Interviewer: What is the target?

Designer: SphR, an alkaline phosphatase synthesis transcriptional regulatory protein from Planctomycetia, possibly just one domain. The structures and binding effects described here are computed predictions, not measurements.

Interviewer: The target sequence is MEFGPPPRILLVEDEALLRRLVAQFLRGDGFDVVEAADGLLAVELFESEGPFDMVLLDLNLPGLPGVEVCRRIRKVEPSQPVMICSAAILDSHVESLTALGVQQFLTKPYHPEELLRRISVLLDGPDRAPGAAPPHRTPHSLRRPRAASHVLSNRDAID

The starting minibinder is SLRIILEILRKILELLIEIYQILREYFKENGSEISEEEEEEIEEIFEEAFEEVTEERRKVREALEEEED

Folding the sequences together gives this model.
């Protein structure tokens, strides 16, 4: 039976215990996790320890802010799957990150089951068949169509 | 079955992570009411519980893999 290597995740989170708990949880589910406690380390590890199948990224980081981490990562690898996990996600963050192609946002506190489900979507589920071209199963469009996003993100779409 | 046990252990880990996030928010909002030592003690309890469940999950997964072998 041919299996590829386990999916490799760069986890960027400055709160030490939360970072360890999430890393241990993901490892228990079969992921290879590299931890970064700050944004500058995250960029360094992205370049030295890659490739990564996904980056889980907090926006509020010491050193380099998370939006800038995402920008630098996307400059090196434009198609890098990134998921934002943060307590505060401002409209300006969403605008900047969406322009960089980021589509997945989780607000803390999040349910780890939802985290896993979204990871599966970005990695195109559990089947990562070896020998295929690198997965293009990152959402094929990280930009929302302007018409659709105008309707969906308009407060009039609520209720 | 061992598969059911694995799912239960996974749910416990999920709950520990979710509860810890809520507690961290509480500590931030009430920092003057909770000492640094009390926060550390609570964090040690969570970390120990998490490690114990993680280790048990690993053992059960290994046992399940042996049955499927």
């Amino acid at each position: 039976m041919e299996f590829g290597p386990p999916p490799r995740i760069l986890l960027v989170e400055d709160e030490a215990l939360l970072r360890r708990l999430v890393a241990q949880f993901l490892r228990g589910d079969g992921f290879d996790v590299v931890e970064a406690a700050d944004g500058l380390l995250a960029v360094e590890l992205f370049e030295s320890e890659g490739p990564f199948d996904m980056v889980l990224l907090d926006l509020n980081l010491p050193g380099l802010p998370g939006v800038e981490v995402c920008r630098r990562i996307r400059k090196v690898e434009p198609s890098q799957p990134v998921m934002i996990c943060s307590a505060a996600i401002l409209d300006s963050h969403v605008e900047s990150l969406t322009a960089l192609g980021v589509q997945q946002f989780l607000t803390k506190p999040y349910h780890p089951e939802e985290l896993l489900r979204r990871i599966s979507v970005l990695l195109d589920g559990p089947d990562r068949a070896p020998g295929a071209a690198p997965p293009h199963r990152t959402p094929h469009s990280l930009r929302r169509p302007r018409a659709a996003s105008h309707v969906l993100s308009n407060r009039d779409a609520i209720d | 079955s061992l598969r059911i046990i694995l799912e239960i252990l996974r749910k416990i880990l999920e709950l520990l992570i979710e509860i810890y996030q809520i507690l961290r928010e509480y500590f931030k909002e009430n920092g003057s009411e909770i000492s640094e030592e009390e926060e550390e003690e609570i964090e040690e309890i969570f970390e120990e519980a998490f490690e114990e469940v993680t280790e048990e999950r690993r053992k059960v997964r290994e046992a399940l893999e042996e049955e499927e072998d």

Where does it sit?

Designer: Two binder helices cover a hydrophobic target patch including Leu17, Leu18, Leu21, Phe25 and Pro112, bordered by Glu15, Arg20, Asp29 and Glu113.

Interviewer: In binder helix 1, Leu13 packs against target Phe25 and Lys28 grazes target Glu15. In helix 2, Glu47 contacts target Leu17 and Arg20. Does L13F/K28E/E47D gain or lose affinity?

Designer: It is predicted to lose affinity. Phe13 adds target Gln24 and Asp47 keeps its contacts, but Glu28 is unengaged and binder Arg24 loses its salt bridge to target Glu15. Nearby negative charge may contribute.

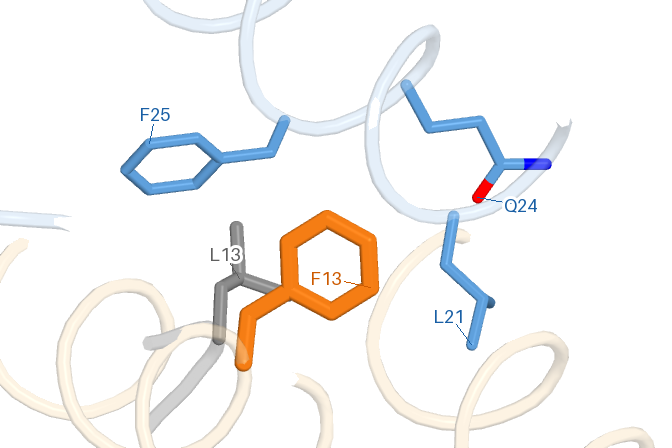
L13F near target Gln24 and Phe25, with the old side chain gray, the new orange and target residues blue. The close-ups each come from a single predicted structure, whose polar contacts are dashed; the text follows the consensus of the predictions, so the two can differ.

Interviewer: Binder Tyr20 covers target Leu17, Leu18 and Leu21, Arg24 pairs with target Glu15, and Arg61 hydrogen-bonds to target Gly28's backbone. Y20K/R24H/R61E: good idea or bad?

Designer: Bad; predicted binding drops. The pose shifts, Lys20 takes over the salt bridge, His24 merely packs against target Glu15, and Glu61 disengages. Weakened helix 2 packing may explain it.

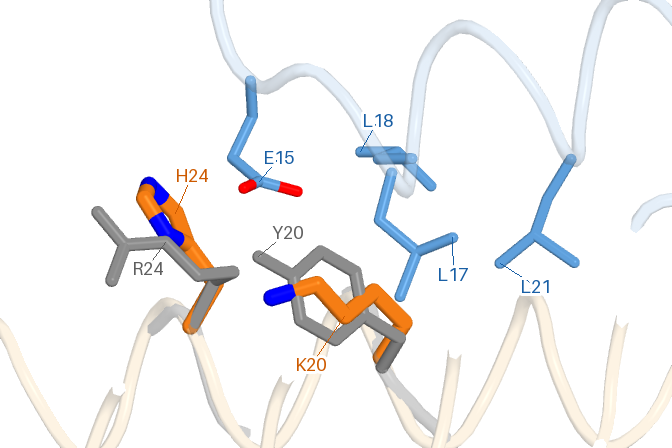
Y20K/R24H near target Glu15 and Leu18, with the old binder overlaid on the new pose.

Interviewer: Binder Glu18 packs against and hydrogen-bonds to target His111. Does E18L bind more or less avidly?

Designer: More avidly, in the prediction, so it becomes the working design. Leucine contacts target Pro109 and His111. Covering those rings with a nonpolar side chain probably outweighs the lost hydrogen bond.

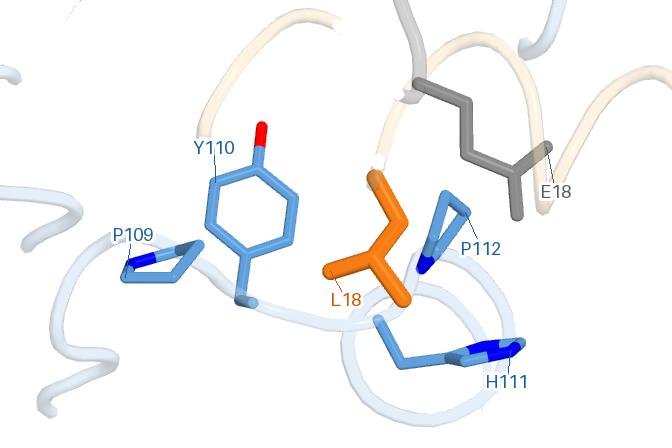
E18L beside target Pro109 and His111.

Interviewer: Binder Lys11 and Arg57 form salt bridges with target Glu113 and Asp29 respectively, while Leu13 meets target Phe25. Characterise K11R/L13M/R57L.

Designer: Impaired binding is predicted. The pose shifts and Arg11 keeps its bridge, but Met13 only brushes target Phe25 and Leu57 disengages. Either loss could matter.

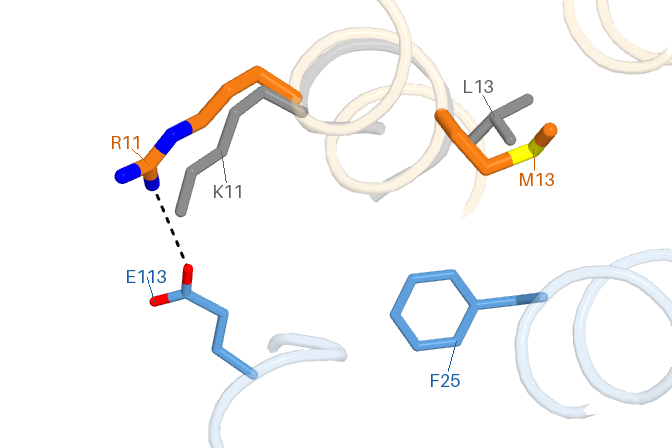
K11R/L13M near target Glu113 and Phe25, with the old binder overlaid on the new pose.

Interviewer: Is K11G, at the binder lysine paired with target Glu113, likely to strengthen binding?

Designer: No, it is predicted to be about neutral, and we keep lysine. The bridge disappears, suggesting it contributes little.

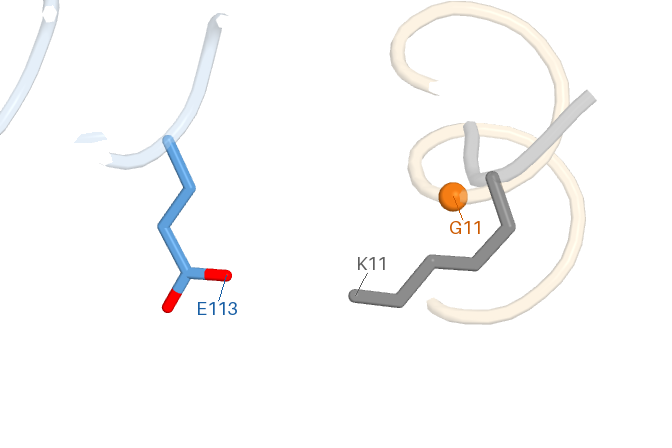
K11G beside target Glu113.

Interviewer: Binder Lys28 now has no stable target contact. With K28Q, does binding go down?

Designer: No, predicted binding holds about steady. Glutamine is equally unengaged, which probably explains it. Lysine stays.

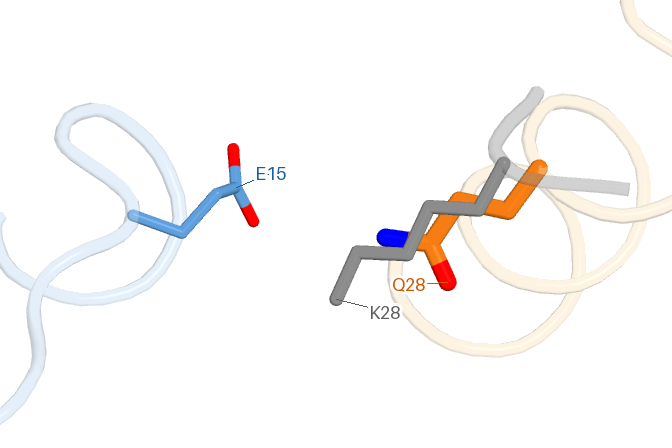
K28Q with target Glu15.

Interviewer: Binder Tyr20 covers the target leucines, Lys28 is free, and Glu47 contacts target Leu17 and Arg20. Does Y20L/K28Y/E47V gain or lose affinity?

Designer: It loses predicted affinity. Leu20 misses target Leu21, Tyr28 stays free, and Val47 makes only glancing contact, although binder Glu51 picks up target Arg20. Reduced coverage of the leucines is a plausible cause.

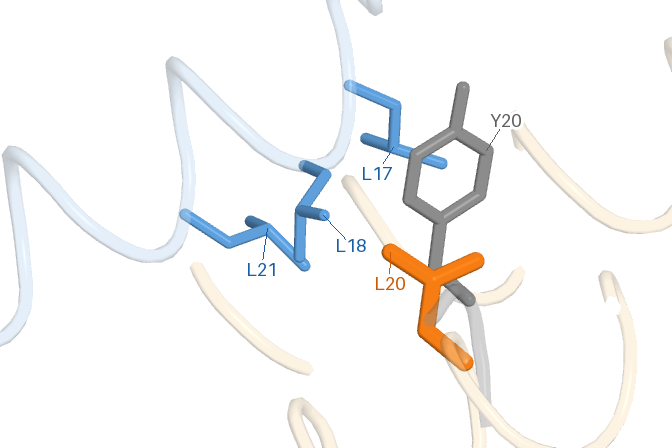
Y20L against target Leu17, Leu18 and Leu21.

Interviewer: Binder Arg57 pairs with target Asp29. Is R57L alone a good idea?

Designer: A bad one; modelled binding drops. Leucine finds no partner, and binder Ile17 loses target Val22. The salt bridge probably helps seat the binder.

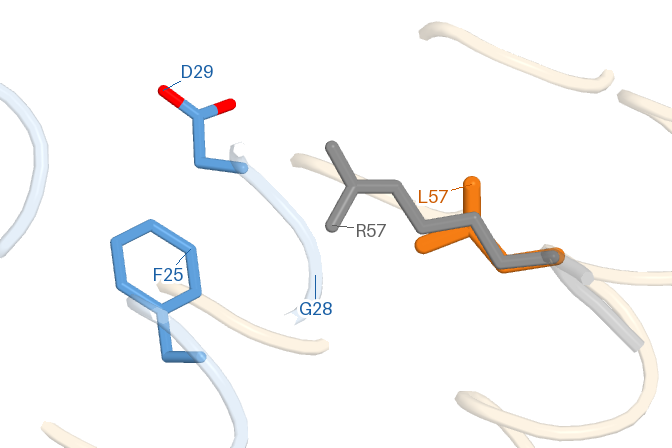
R57L near target Gly28 and Asp29.

Interviewer: Binder Gln21 packs against target Leu18, Pro109 and Tyr110, hydrogen-bonding to Tyr110's backbone. Binder Glu25 and Arg61 skim target Pro109 and Gly28 respectively. Does Q21R/E25K/R61M bind more or less avidly?

Designer: Far less avidly, by prediction. No reliable binding arrangement emerges, so new contacts are unknown. Arginine may not fit glutamine's niche, but that replacement isn't isolated.

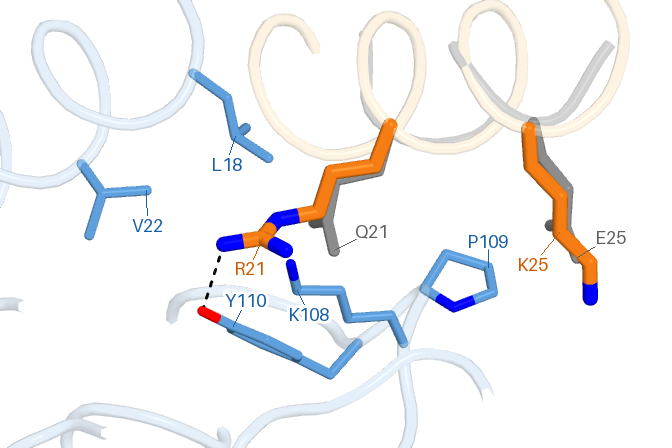
Q21R/E25K near target Lys108, Pro109 and Tyr110.

Interviewer: Binder Glu43 packs against target Leu17, while Glu25 and Glu51 brush target Pro109 and Gln24 respectively. Characterise E25H/E43L/E51K.

Designer: Predicted binding is impaired. Leu43 keeps the packing, while His25 and Lys51 make no lasting contact. Such small contact changes don't explain the result.

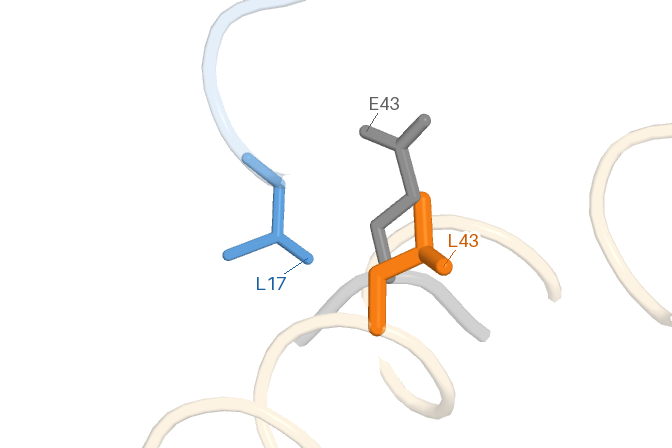
E43L beside target Leu17.

Interviewer: Binder Glu14 lies against target Phe25, His111, Pro112 and the like-charged Glu113. Binder Glu47 contacts target Leu17 and Arg20, and Glu51 grazes target Gln24. Is E14M/E47G/E51D likely to strengthen binding?

Designer: Yes, that is the prediction, and all three join the working design. Met14 keeps the packing without the charge repulsion. Gly47 largely withdraws, and Asp51 takes over the bridge to target Arg20. Relieved repulsion plausibly helps, though the credit can't be divided.

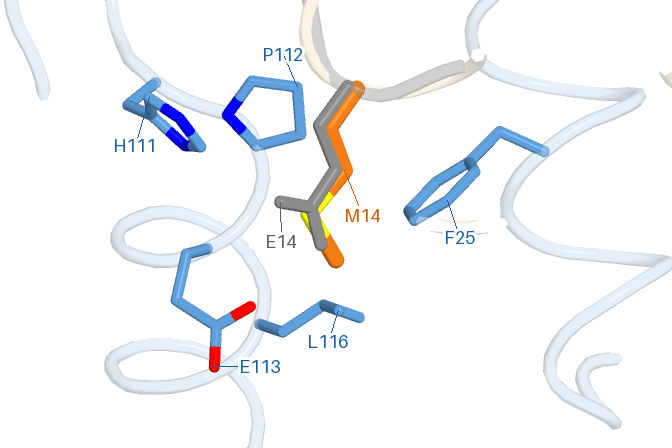
E14M among target Phe25, His111, Pro112 and Glu113.

Interviewer: Binder Arg24 now only skims target Glu15, Ala is proposed for the unengaged Glu41, and Phe50 packs against target Leu21 and Phe25. With R24L/E41A/F50G, does binding go down?

Designer: No, predicted binding goes up, and all three are kept. Leu24 packs against target Glu15 and Leu18, Ala41 stays free, and Gly50 makes little contact. Binder Leu13, Asp51 and Thr54 now reach target Gln24. Removing the ring may allow a closer fit, or the leucine may be responsible.

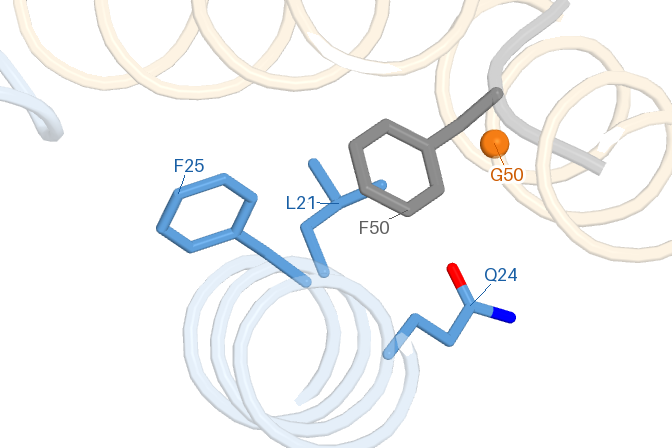
F50G near target Leu21, Gln24 and Phe25.

Interviewer: Binder Ile17 packs against target Leu21, Val22, Phe25 and Pro112. Binder Gln21 holds target Tyr110's backbone, and Arg57 engages target Gly28 and Asp29. Does I17Q/Q21S/R57S gain or lose affinity?

Designer: It loses a great deal of predicted affinity. Gln17 retains only target Val22 and Pro112, Ser21 loses the hydrogen bond, and Ser57 disengages. Polar glutamine probably suits the hydrophobic centre poorly, and both serines seem too short.

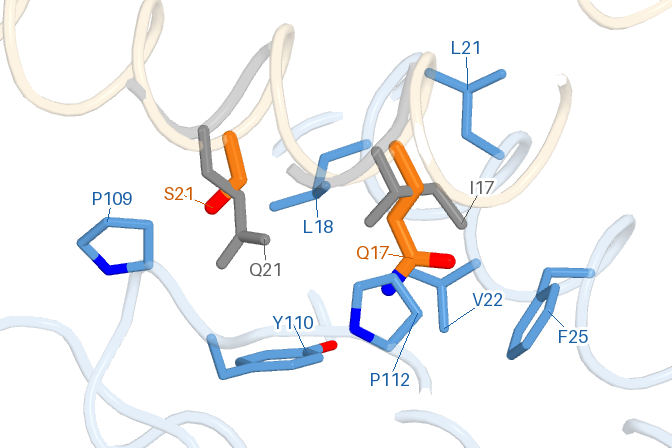
I17Q/Q21S near target Leu21, Phe25, Tyr110 and Pro112.

Interviewer: Binder Arg10 pairs with target Asp29. Binder Phe46 brushes target Leu17 and Leu21, and Gly50 brushes target Leu21 and Gln24. R10K/F46H/G50R: good idea or bad?

Designer: Bad; predicted binding falls sharply. Lys10 keeps the bridge and His46 disengages. Arg50 hydrogen-bonds to target Gln24, which binder Leu13 and Asp51 lose, and sits near target Arg20. Crowding and repulsion are likely contributors.

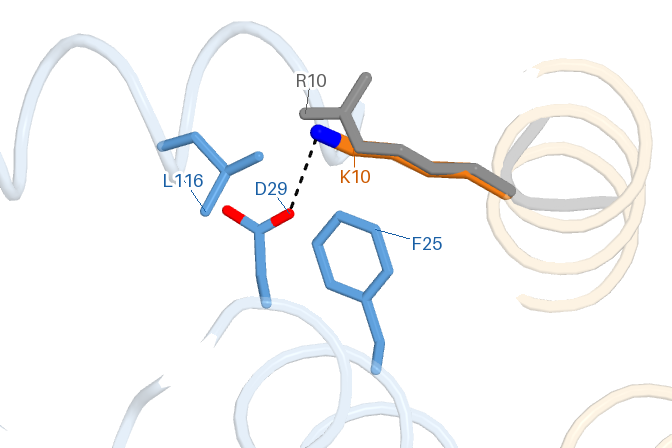
R10K near target Phe25 and Asp29.

Interviewer: Binder Tyr20 covers the target leucines and now hydrogen-bonds to target Glu15. Does Y20R bind more or less avidly?

Designer: Less avidly, as modelled. Arginine forms a salt bridge with target Glu15 but loses target Leu21. The aromatic ring apparently suits this hydrophobic surface better than a charged chain.

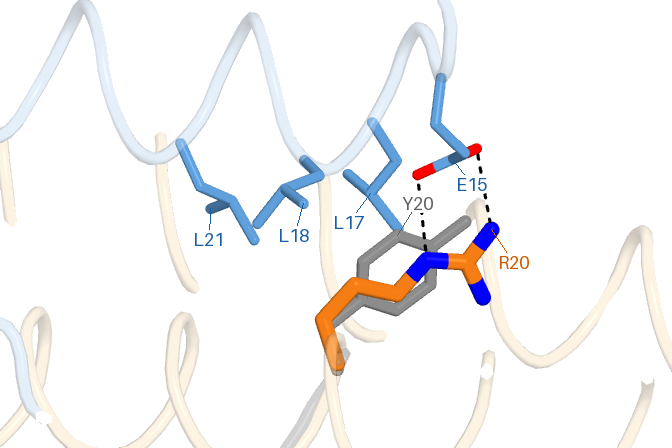
Y20R near target Glu15 and Leu21, with the old binder overlaid on the new pose.

Interviewer: Binder Arg10 pairs with target Asp29, Met14 packs against target Phe25 and His111 through Glu113, and Asp51 engages target Arg20 and Gln24. Characterise R10F/M14G/D51H.

Designer: Impaired binding is expected. Phe10 packs against target Phe25, Asp29 and Leu116, but Gly14 makes scant contact and His51 none that lasts. Binder Arg57 also loses its bridge. The new packing probably cannot repay those losses.

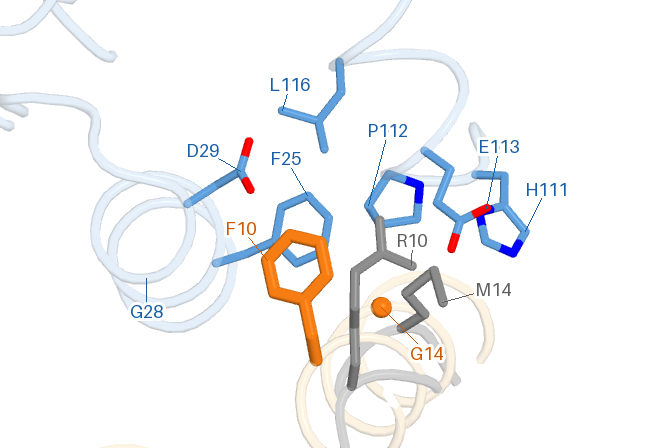
R10F/M14G near target Phe25, Asp29, Pro112 and Leu116.

Interviewer: Which design is best overall?

Designer: The mutant carrying E14M/E18L/R24L/E41A/E47G/F50G/E51D, predicted to bind far better than the start, with a confidently modelled interface: SLRIILEILRKILMLLILIYQILLEYFKENGSEISEEEEEAIEEIFGEAGDEVTEERRKVREALEEEED

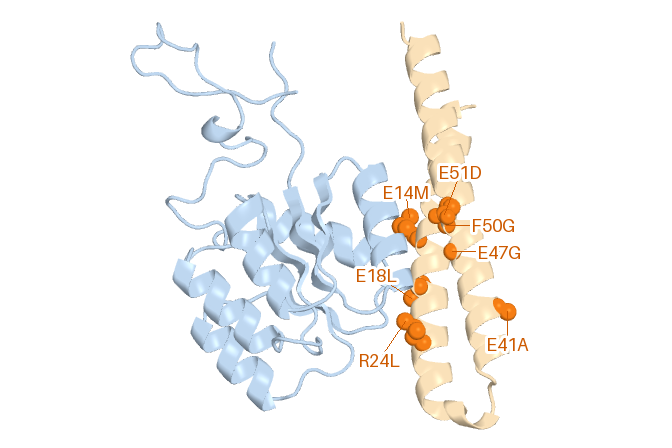
The final complex, target pale blue and binder pale orange, with changed side chains as orange spheres.

Interviewer: What does this target want from a binder?

Designer: The predictions favor a hydrophobic helix 1 face: Met14, Ile17 and Leu18 against target Phe25 and the Pro109 to Pro112 stretch, with Tyr20 and Leu24 over the target leucines. Binder Gln21 supplies a hydrogen bond to target Tyr110's backbone. At the edges, they favor binder Arg10 and Arg57 facing target Asp29, and binder Asp51 facing target Arg20, with room left at binder positions 47 and 50. Binder Lys11 and Lys28 appear to matter little.

Single replacements support Leu18, Tyr20 and Arg57 most directly; the other preferences rest on combined changes. The predictions argue for avoiding polar residues in the hydrophobic centre, like charges beside target Glu113 or Arg20, and trading the binder's tyrosine packing for a salt bridge.